The target is a YlxR domain-containing protein from Bacillota.

Target sequence: MPVKPKKIPMRMCLGCGEMKPKKELVRVVRSKEGEINLDLTGKKAGRGAYICADAECLKKARKGRKLEKSFACRIDDEIYDSMEKELSGNEQ

Starting nanobody (VHH) sequence: QLQLVESGGGLVQAGGSMRLSCAASGSIDGLMMGWHRQAPGKQRELVAAIFRGVLRDDDSVKGRFTISRDNTKNTVYLQMNSLKVEDTAVYYCARNELGSDDANYWGQGTQVTVSS

Modelled complex:
């Protein structure tokens, strides 16, 4: 019998639809002021949704308007473009 | 096991700037990295983190500290500007766990002392 592990928080990626350990996901947060940002630590105040830590799942969620449905608001293309660039892992 | 070695600390006047470096023994590509600090008598706290192109700083250092990295050199940096006496602490480079402010692994730390 393996050592009983700690409870592992699971969340669904809005891009691919798969349940994954929270540590494999990045949170997208909508603040009370309506700002939408990526949240690395999970500590930003606001309503959260989760995607895999890669830009492809963000693109899938964008295509399906999954974040707009989750946040009940429109999200400008510029906001999506910014988040996709951040998640692409581009250097420097 | 990934090893992290911090450098660049020392004595600096308030209002000054300092750049810390963290050399990793292996690839840091795809990892969430962070800088933490521990002031005398206080608990260790996350001050900045980076994952890919996403940057995060703590409110206590908002706008004054910038984390960056160079994956080709397996090195993480912390640029500290407008330093205050309250920034005096041991600074630790760490591999952070995505989705929390906890770290999986820590370096040995480098002392930063800000004099008035």
């Amino acid at each position: 019998m393996p050592v009983k592990p700690k409870k592992i928080p699971m969340r669904m990626c809005l891009g691919c639809g798969e349940m994954k350990p929270k540590k494999e996901l990045v949170r997208v947060v909508r603040s009370k002021e309506g700002e939408i940002n990526l949240d690395l630590t999970g500590k930003k105040a606001g309503r959260g949704a989760y995607i895999c830590a890669d830009a492809e799942c963000l693109k899938k969620a964008r295509k399906g308007r999954k974040l707009e449905k989750s946040f009940a608001c429109r999200i400008d293309d510029e906001i999506y473009d910014s988040m996709e660039k951040e998640l692409s892992g581009n250097e420097q | 096991q990934l090893q992290l070695v911090e450098s660049g600390g020392g004595l600096v006047q308030a209002g000054g700037s300092m750049r810390l470096s963290c050399a990793a023994s292996g690839s840091i590509d795809g990892l969430m990295m962070g800088w933490h600090r521990q002031a005398p008598g206080k608990q260790r706290e996350l001050v900045a983190a980076i994952f890919r192109g996403v940057l995060r700083d703590d409110d206590s250092v908002k706008g004054r500290f910038t984390i960056s990295r160079d994956n080709t050199k397996n090195t993480v940096y912390l640029q500290m500007n407008s330093l205050k006496v309250e920034d005096t602490a041991v600074y630790y480079c760490a591999r952070n766990e995505l989705g929390s402010d906890d770290a999986n692994y820590w370096g040995q730390g480098t002392q930063v002392t800000v004099s008035s």

All structures and changes in binding described here are computational predictions, not experimental observations.

## Round 1: Position 56

Numbering each chain sequentially, what happens when p.Arg56Glu reverses a charge in the binder's CDR2?

Result: The variant is far more likely to bind, by the model, and becomes the reference, the best design so far. Arg56 only grazes the target's Asp39, Leu40 and Lys44. Glu56 rests against Leu40 and Lys44 and hydrogen-bonds to Thr41 and the Leu40 backbone. A shorter, acidic side chain probably suits this lysine-bearing loop well enough to offset the like charge of nearby Asp39.

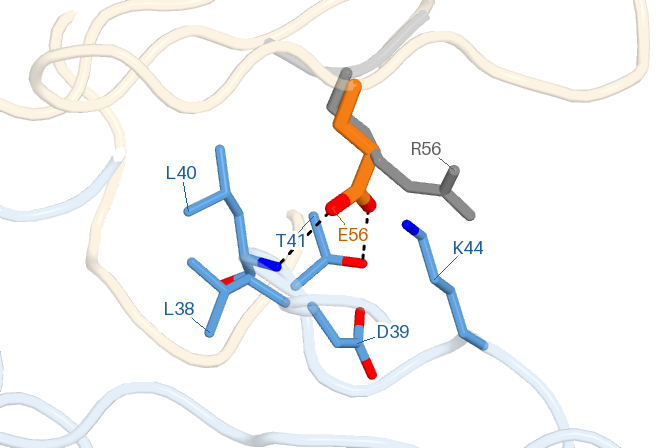
The p.Arg56Glu site, with the old side chain in gray, the new one in orange, and target residues including Asp39, Leu40, Thr41 and Lys44 in blue. Only one of the repeated predictions is pictured each time, with dashes for its possible hydrogen bonds; only those that persist from model to model count as bonds in the text.

## Round 2: Position 53

How does the new reference respond to p.Gly53Arg in CDR2?

Result: It ranks far worse, so glycine stays. Gly53 makes a backbone-to-backbone hydrogen bond with Glu86 in a target helix, whereas the arginine variant cannot be placed reliably on the target. Such a close approach of backbones may leave little room for a side chain.

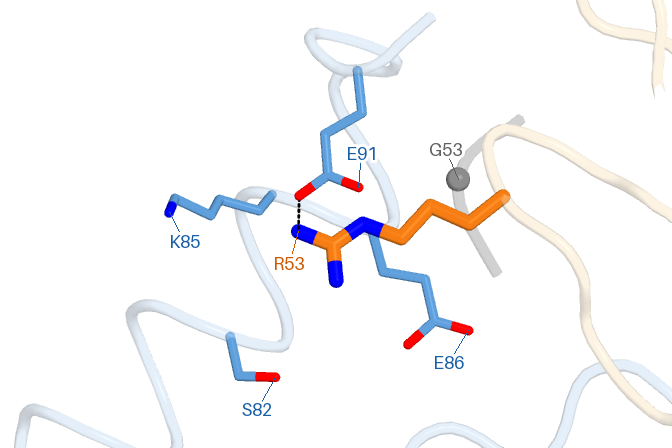
The p.Gly53Arg site with target Ser82, Lys85, Glu86 and Glu91.

## Round 3: Position 56

What does an aromatic ring do in CDR2, through p.Glu56Phe?

Result: The variant comes out far behind in the prediction, and Glu56 is retained. No dependable binding arrangement emerges. Phenylalanine's side chain cannot reproduce glutamate's hydrogen bonds to target Thr41 and the Leu40 backbone, which suggests that this site needs polar contacts as well as packing.

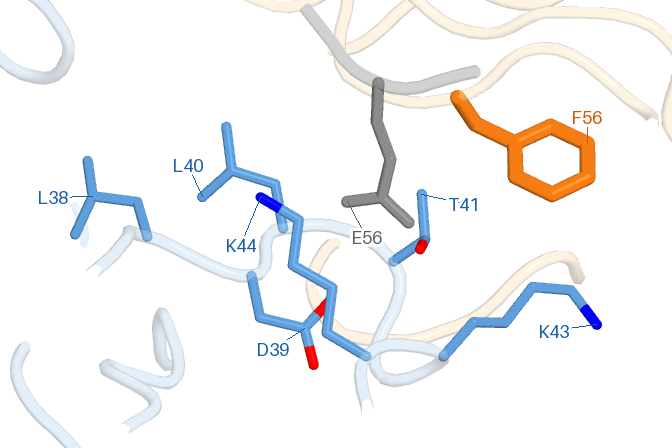
The p.Glu56Phe site with target Asp39, Leu40, Thr41 and Lys44.

## Round 4: Position 53

How does a small polar side chain fare in CDR2, with p.Gly53Asn?

Result: It ranks worse and is dropped. Asn53 keeps the backbone bond to target Glu86, lies against Glu86 and Gln92, and hydrogen-bonds to the backbones of Lys85 and Gln92. Binder Asp29 also gains a hydrogen bond to target Asn90. These additions do not explain the decline; perhaps the loop favors a shape that glycine adopts more easily.

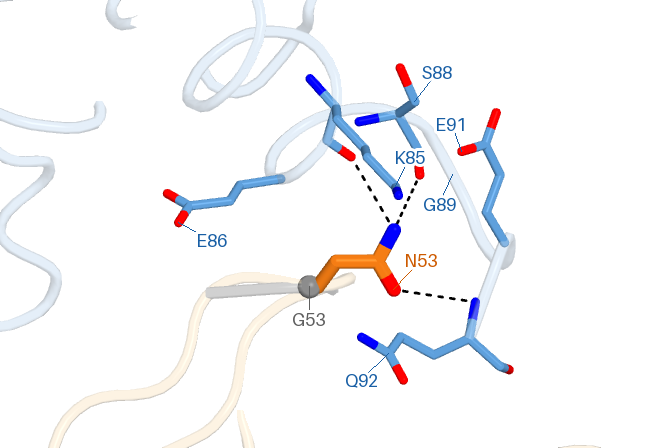
The p.Gly53Asn site with target Lys85, Glu86 and Gln92.

## Round 5: Position 97

What follows from p.Glu97Trp in the binder's CDR3?

Result: By the model, this variant is less likely to bind, so Glu97 remains. Both residues lie against Lys23 in a target helix, but with tryptophan, binder Asp101 loses its contact with target Thr41. The ring may shift CDR3, and it also removes a negative charge beside a lysine.

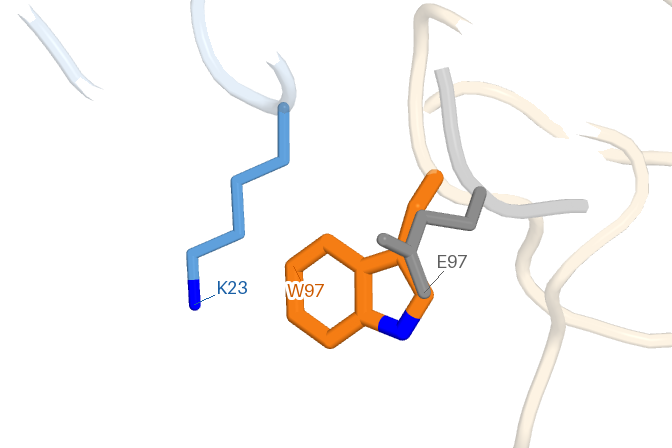
The p.Glu97Trp site with target Lys23.

## Round 6: Position 50

What is the effect of shortening a CDR2 side chain with p.Ile50Val?

Result: The ranking is about the same, and the reference keeps Ile50. Isoleucine and valine both merely brush target Leu40, so the missing carbon probably contributes little to the interface.

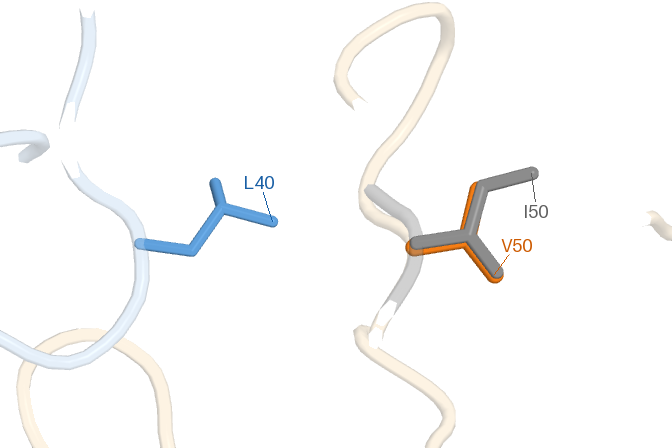
The p.Ile50Val site with target Leu40.

## Round 7: Position 98

How does p.Leu98Glu, which adds a charge to CDR3, compare with the reference?

Result: It falls far behind in the prediction and is set aside. In the reference, Leu98 nestles against target Lys23, Leu25, Val26 and Leu40; with glutamate, the model finds no convincing complex. Burying a carboxylate in this largely hydrophobic patch is probably costly, even with a lysine nearby.

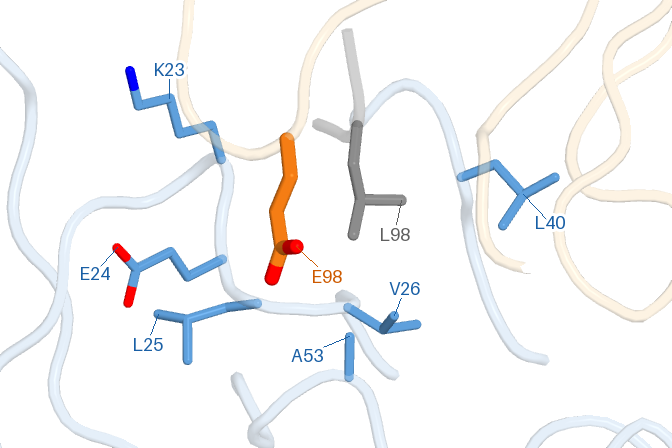
The p.Leu98Glu variant overlaid on the reference pose, with target Lys23, Leu25, Val26 and Leu40.

## Round 8: Position 98

What if p.Leu98Gly removes that CDR3 side chain altogether?

Result: The design ranks far worse, and leucine stays. Its position on the target becomes uncertain. Glycine has nothing to replace leucine's packing against target Leu25, Val26 and Leu40, and it may also loosen the loop. An unwelcome charge is therefore not the only way to upset this site.

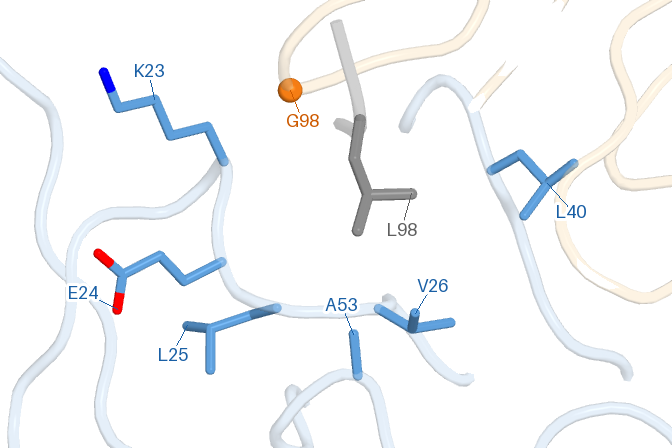
The p.Leu98Gly variant overlaid on the reference pose, with target Lys23, Leu25, Val26 and Leu40.

## Round 9: Position 98

Where does p.Leu98Ala, which leaves a methyl group, place the design?

Result: The model rates it far less likely to bind, leaving the reference unchanged. Again there is no trustworthy bound structure. Alanine is nonpolar and less flexible than glycine, so the simplest reading of all three substitutions is that the patch around target Leu25 and Leu40 needs a hydrophobic side chain with leucine's reach.

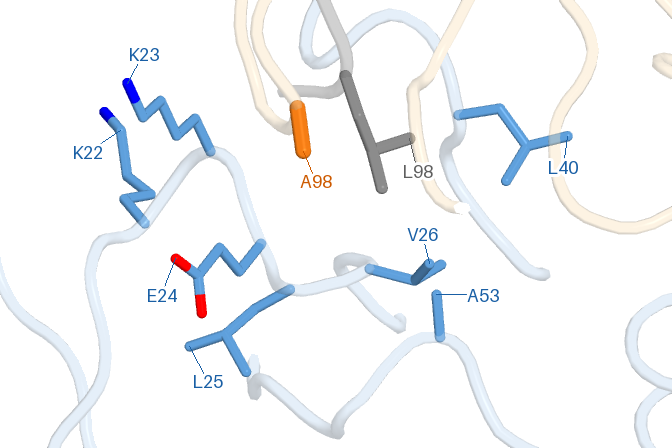
The p.Leu98Ala site with target Lys23, Leu25, Val26 and Leu40.

## Round 10: Position 53

What does p.Gly53Lys do in CDR2?

Result: This mutation ranks far worse and is not kept. The model cannot settle on a complex, so the fate of the backbone bond to target Glu86 is unknown. Lysine might seem a natural partner for that glutamate, but any attraction appears outweighed by the cost of replacing glycine.

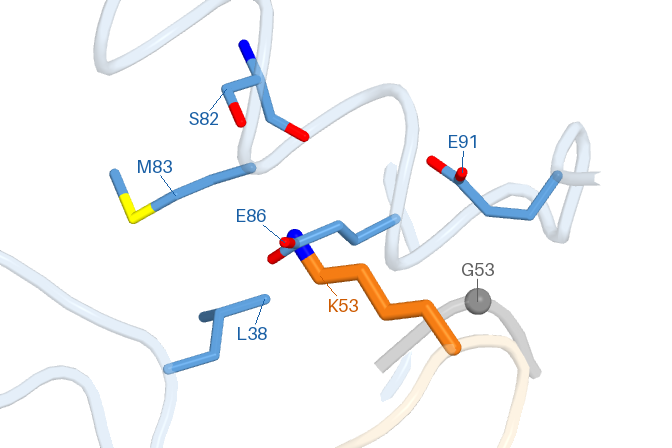
The p.Gly53Lys variant overlaid on the reference pose, with target Leu38, Ser82, Met83, Glu86 and Glu91.

## Round 11: Position 99

How does CDR3 respond to the added ring of p.Gly99Tyr?

Result: The variant comes out behind in the prediction, so Gly99 stays. Tyr99 preserves glycine's backbone bond with target Leu40, touches Lys22, Lys23, Arg27, Leu40, Thr41 and Gly42, and hydrogen-bonds to the Leu25 and Arg27 backbones. However, binder Leu98 loses target Val26, while binder Ser100 and Asp101 lose their backbone bond and packing, respectively, with target Thr41. The ring seems to gain its contacts by displacing its neighbors.

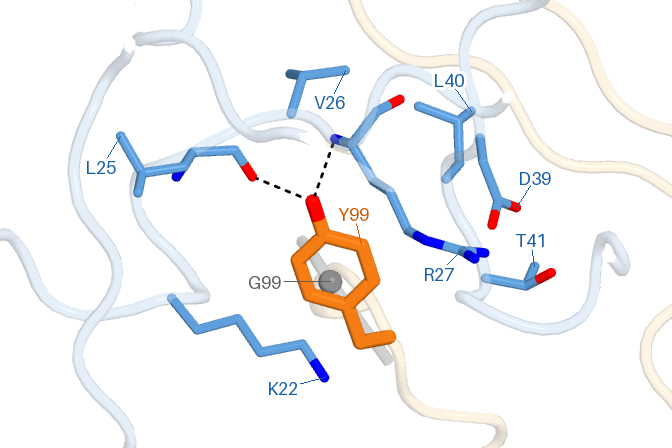
The p.Gly99Tyr site with target Lys22, Leu25, Arg27, Leu40 and Thr41.

## Round 12: Position 52

What happens when p.Arg52Met makes a long CDR2 side chain neutral?

Result: Binding becomes far less likely, by the model, and Arg52 is retained. Arginine hydrogen-bonds to the backbones of target Ala53 and Leu87, while the methionine variant has no reliable placement. Methionine's side chain cannot donate those bonds, which plausibly anchor CDR2.

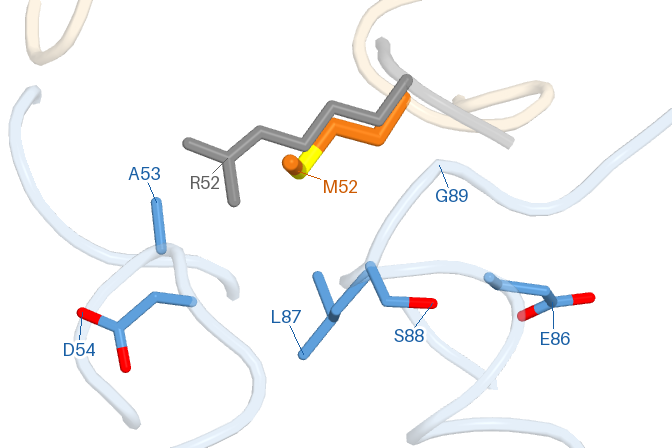
The p.Arg52Met variant overlaid on the reference pose, with target Ala53, Asp54, Glu86 and Leu87.

## Round 13: Position 101

How does p.Asp101Leu, an acidic-to-hydrophobic swap in CDR3, turn out?

Result: It ranks far worse, so aspartate remains. Asp101 sits against Thr41 and Lys43 in a target loop; with leucine, the predicted complex is uncertain. A small acidic group probably suits these polar and positively charged neighbors better than a hydrocarbon does.

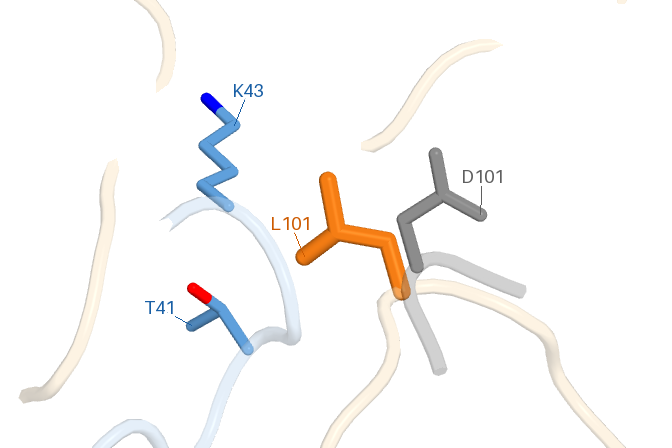
The p.Asp101Leu site with target Thr41 and Lys43.

## Round 14: Position 51

What comes of exchanging a CDR2 ring for a flexible chain with p.Phe51Met?

Result: The designs come out about level in the prediction, and Phe51 stays. Met51 keeps the contacts with target Leu40 and Ala53 but loses Val26, as does binder Leu98. Target Thr41 gains packing from binder Glu56 and loses it from Asp101. Hydrophobic bulk appears to matter more here than aromaticity.

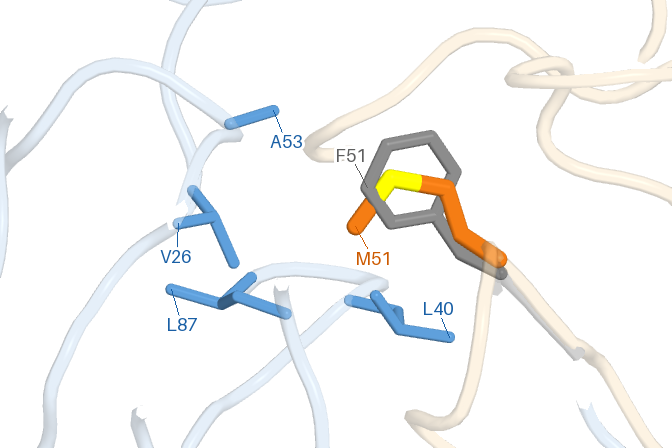
The p.Phe51Met site with target Val26, Leu40, Ala53 and Leu87.

## Round 15: Position 57

What is the effect of p.Asp57Tyr in CDR2?

Result: The variant ranks better and becomes the reference, carrying Tyr57 alongside Glu56. Neither aspartate nor tyrosine touches the target consistently, so contacts do not explain the gain. An indirect effect on loop shape or local charge is possible.

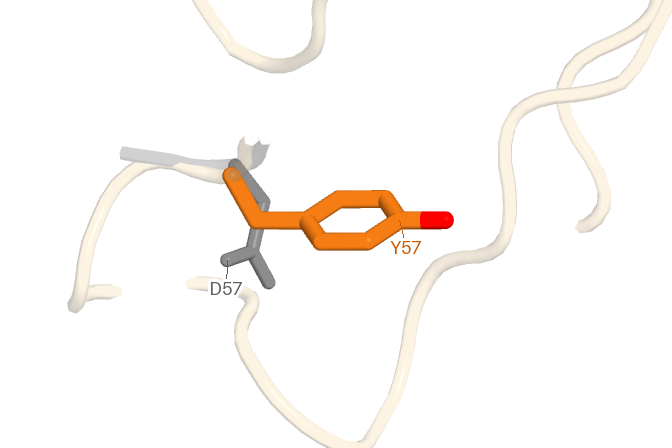
The p.Asp57Tyr site, with no target residue near enough to be drawn.

## Round 16: Position 29

How does p.Asp29Ile in CDR1 affect the design?

Result: It comes out ahead in the prediction and is carried forward as the reference. Asp29 has no lasting target contact, whereas Ile29 leans on the terminal Gln92. Binder Arg52 also gains packing against target Leu87 and Glu91, and a hydrogen bond from its backbone to Asn90. Replacing a negative charge with a nonpolar surface may help the target's acidic tail settle against the binder.

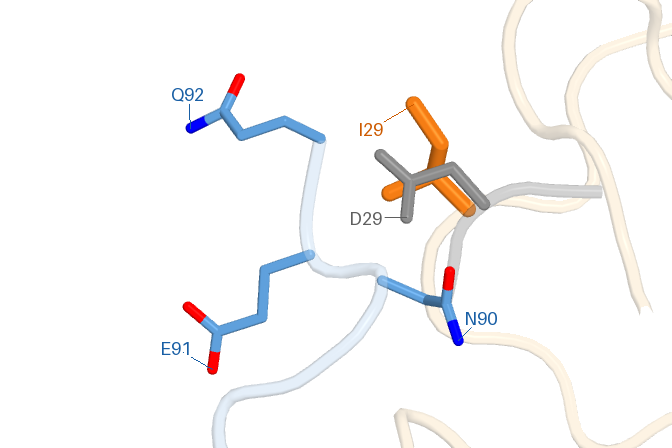
The p.Asp29Ile site with target Asn90, Glu91 and Gln92.

## Round 17: Position 53

With Ile29 and Tyr57 now in the binder, how does p.Gly53Lys fare?

Result: It ranks worse, and glycine is kept. In this reference, Gly53 forms backbone bonds with target Glu86 and Gly89. Lys53 keeps the Glu86 bond and rests against that residue, but loses Gly89. Binder Arg52 and framework Arg69 lose contacts with target Asn90, and framework Asn71 loses its bond to the Gln92 backbone, suggesting that lysine nudges the tail away.

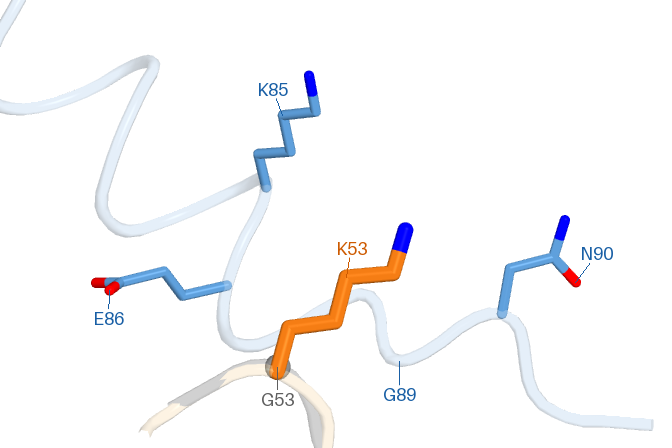
The p.Gly53Lys site with target Lys85, Glu86, Gly89 and Asn90.

## Round 18: Position 53

What does an aromatic residue do at the same CDR2 position, through p.Gly53Tyr?

Result: By the model, the variant is far less likely to bind, and it is not adopted. Tyr53 keeps the backbone bond with target Glu86, lies against it and hydrogen-bonds to the Asn90 backbone, but the Gly89 bond disappears. Binder Ile29 loses target Gln92, and binder Arg52 and Arg69 lose Asn90. Every replacement tried here trails glycine, probably for lack of space or backbone freedom.

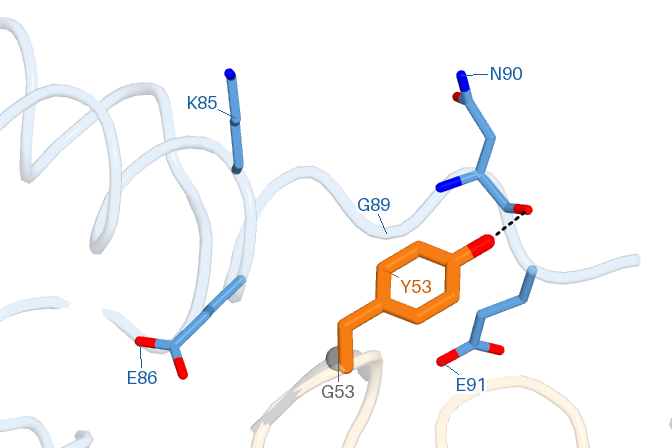
The p.Gly53Tyr site with target Glu86, Gly89, Asn90 and Glu91.

## What this target wants

The best design overall is p.Asp29Ile/p.Arg56Glu/p.Asp57Tyr, which ranks far better than the start and has a confidently predicted interface.

Final sequence: QLQLVESGGGLVQAGGSMRLSCAASGSIIGLMMGWHRQAPGKQRELVAAIFRGVLEYDDSVKGRFTISRDNTKNTVYLQMNSLKVEDTAVYYCARNELGSDDANYWGQGTQVTVSS

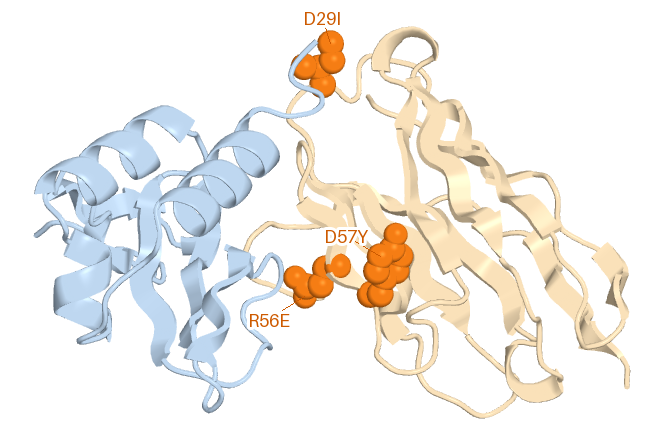
The whole final complex, with the target in pale blue, the binder in pale orange and the side chains that differ from the start as orange spheres.

The predictions favor a binder that surrounds target Leu40 with hydrophobic side chains: Met32, Phe51, Val54 and Leu98, the last also reaching target Leu25. Methionine serves about equally well at binder position 51, as does valine at 50.

Around this core, they favor specific polar groups: acidic Glu56 and Asp101 beside the target loop bearing Thr41, Lys43 and Lys44, Glu97 beside target Lys23, and Arg52 bonding to the target backbone at Ala53 and Leu87. Glycine is preferred at binder positions 53 and 99, where the two backbones meet. Isoleucine at 29 adds contact with the target's tail, and tyrosine at 57 helps for reasons the contacts leave open.

The predictions argue against shrinking or charging Leu98, putting arginine at 56, placing hydrophobic residues at 52, 56, 97 or 101, and replacing either of those glycines, even when the new side chain makes contacts of its own.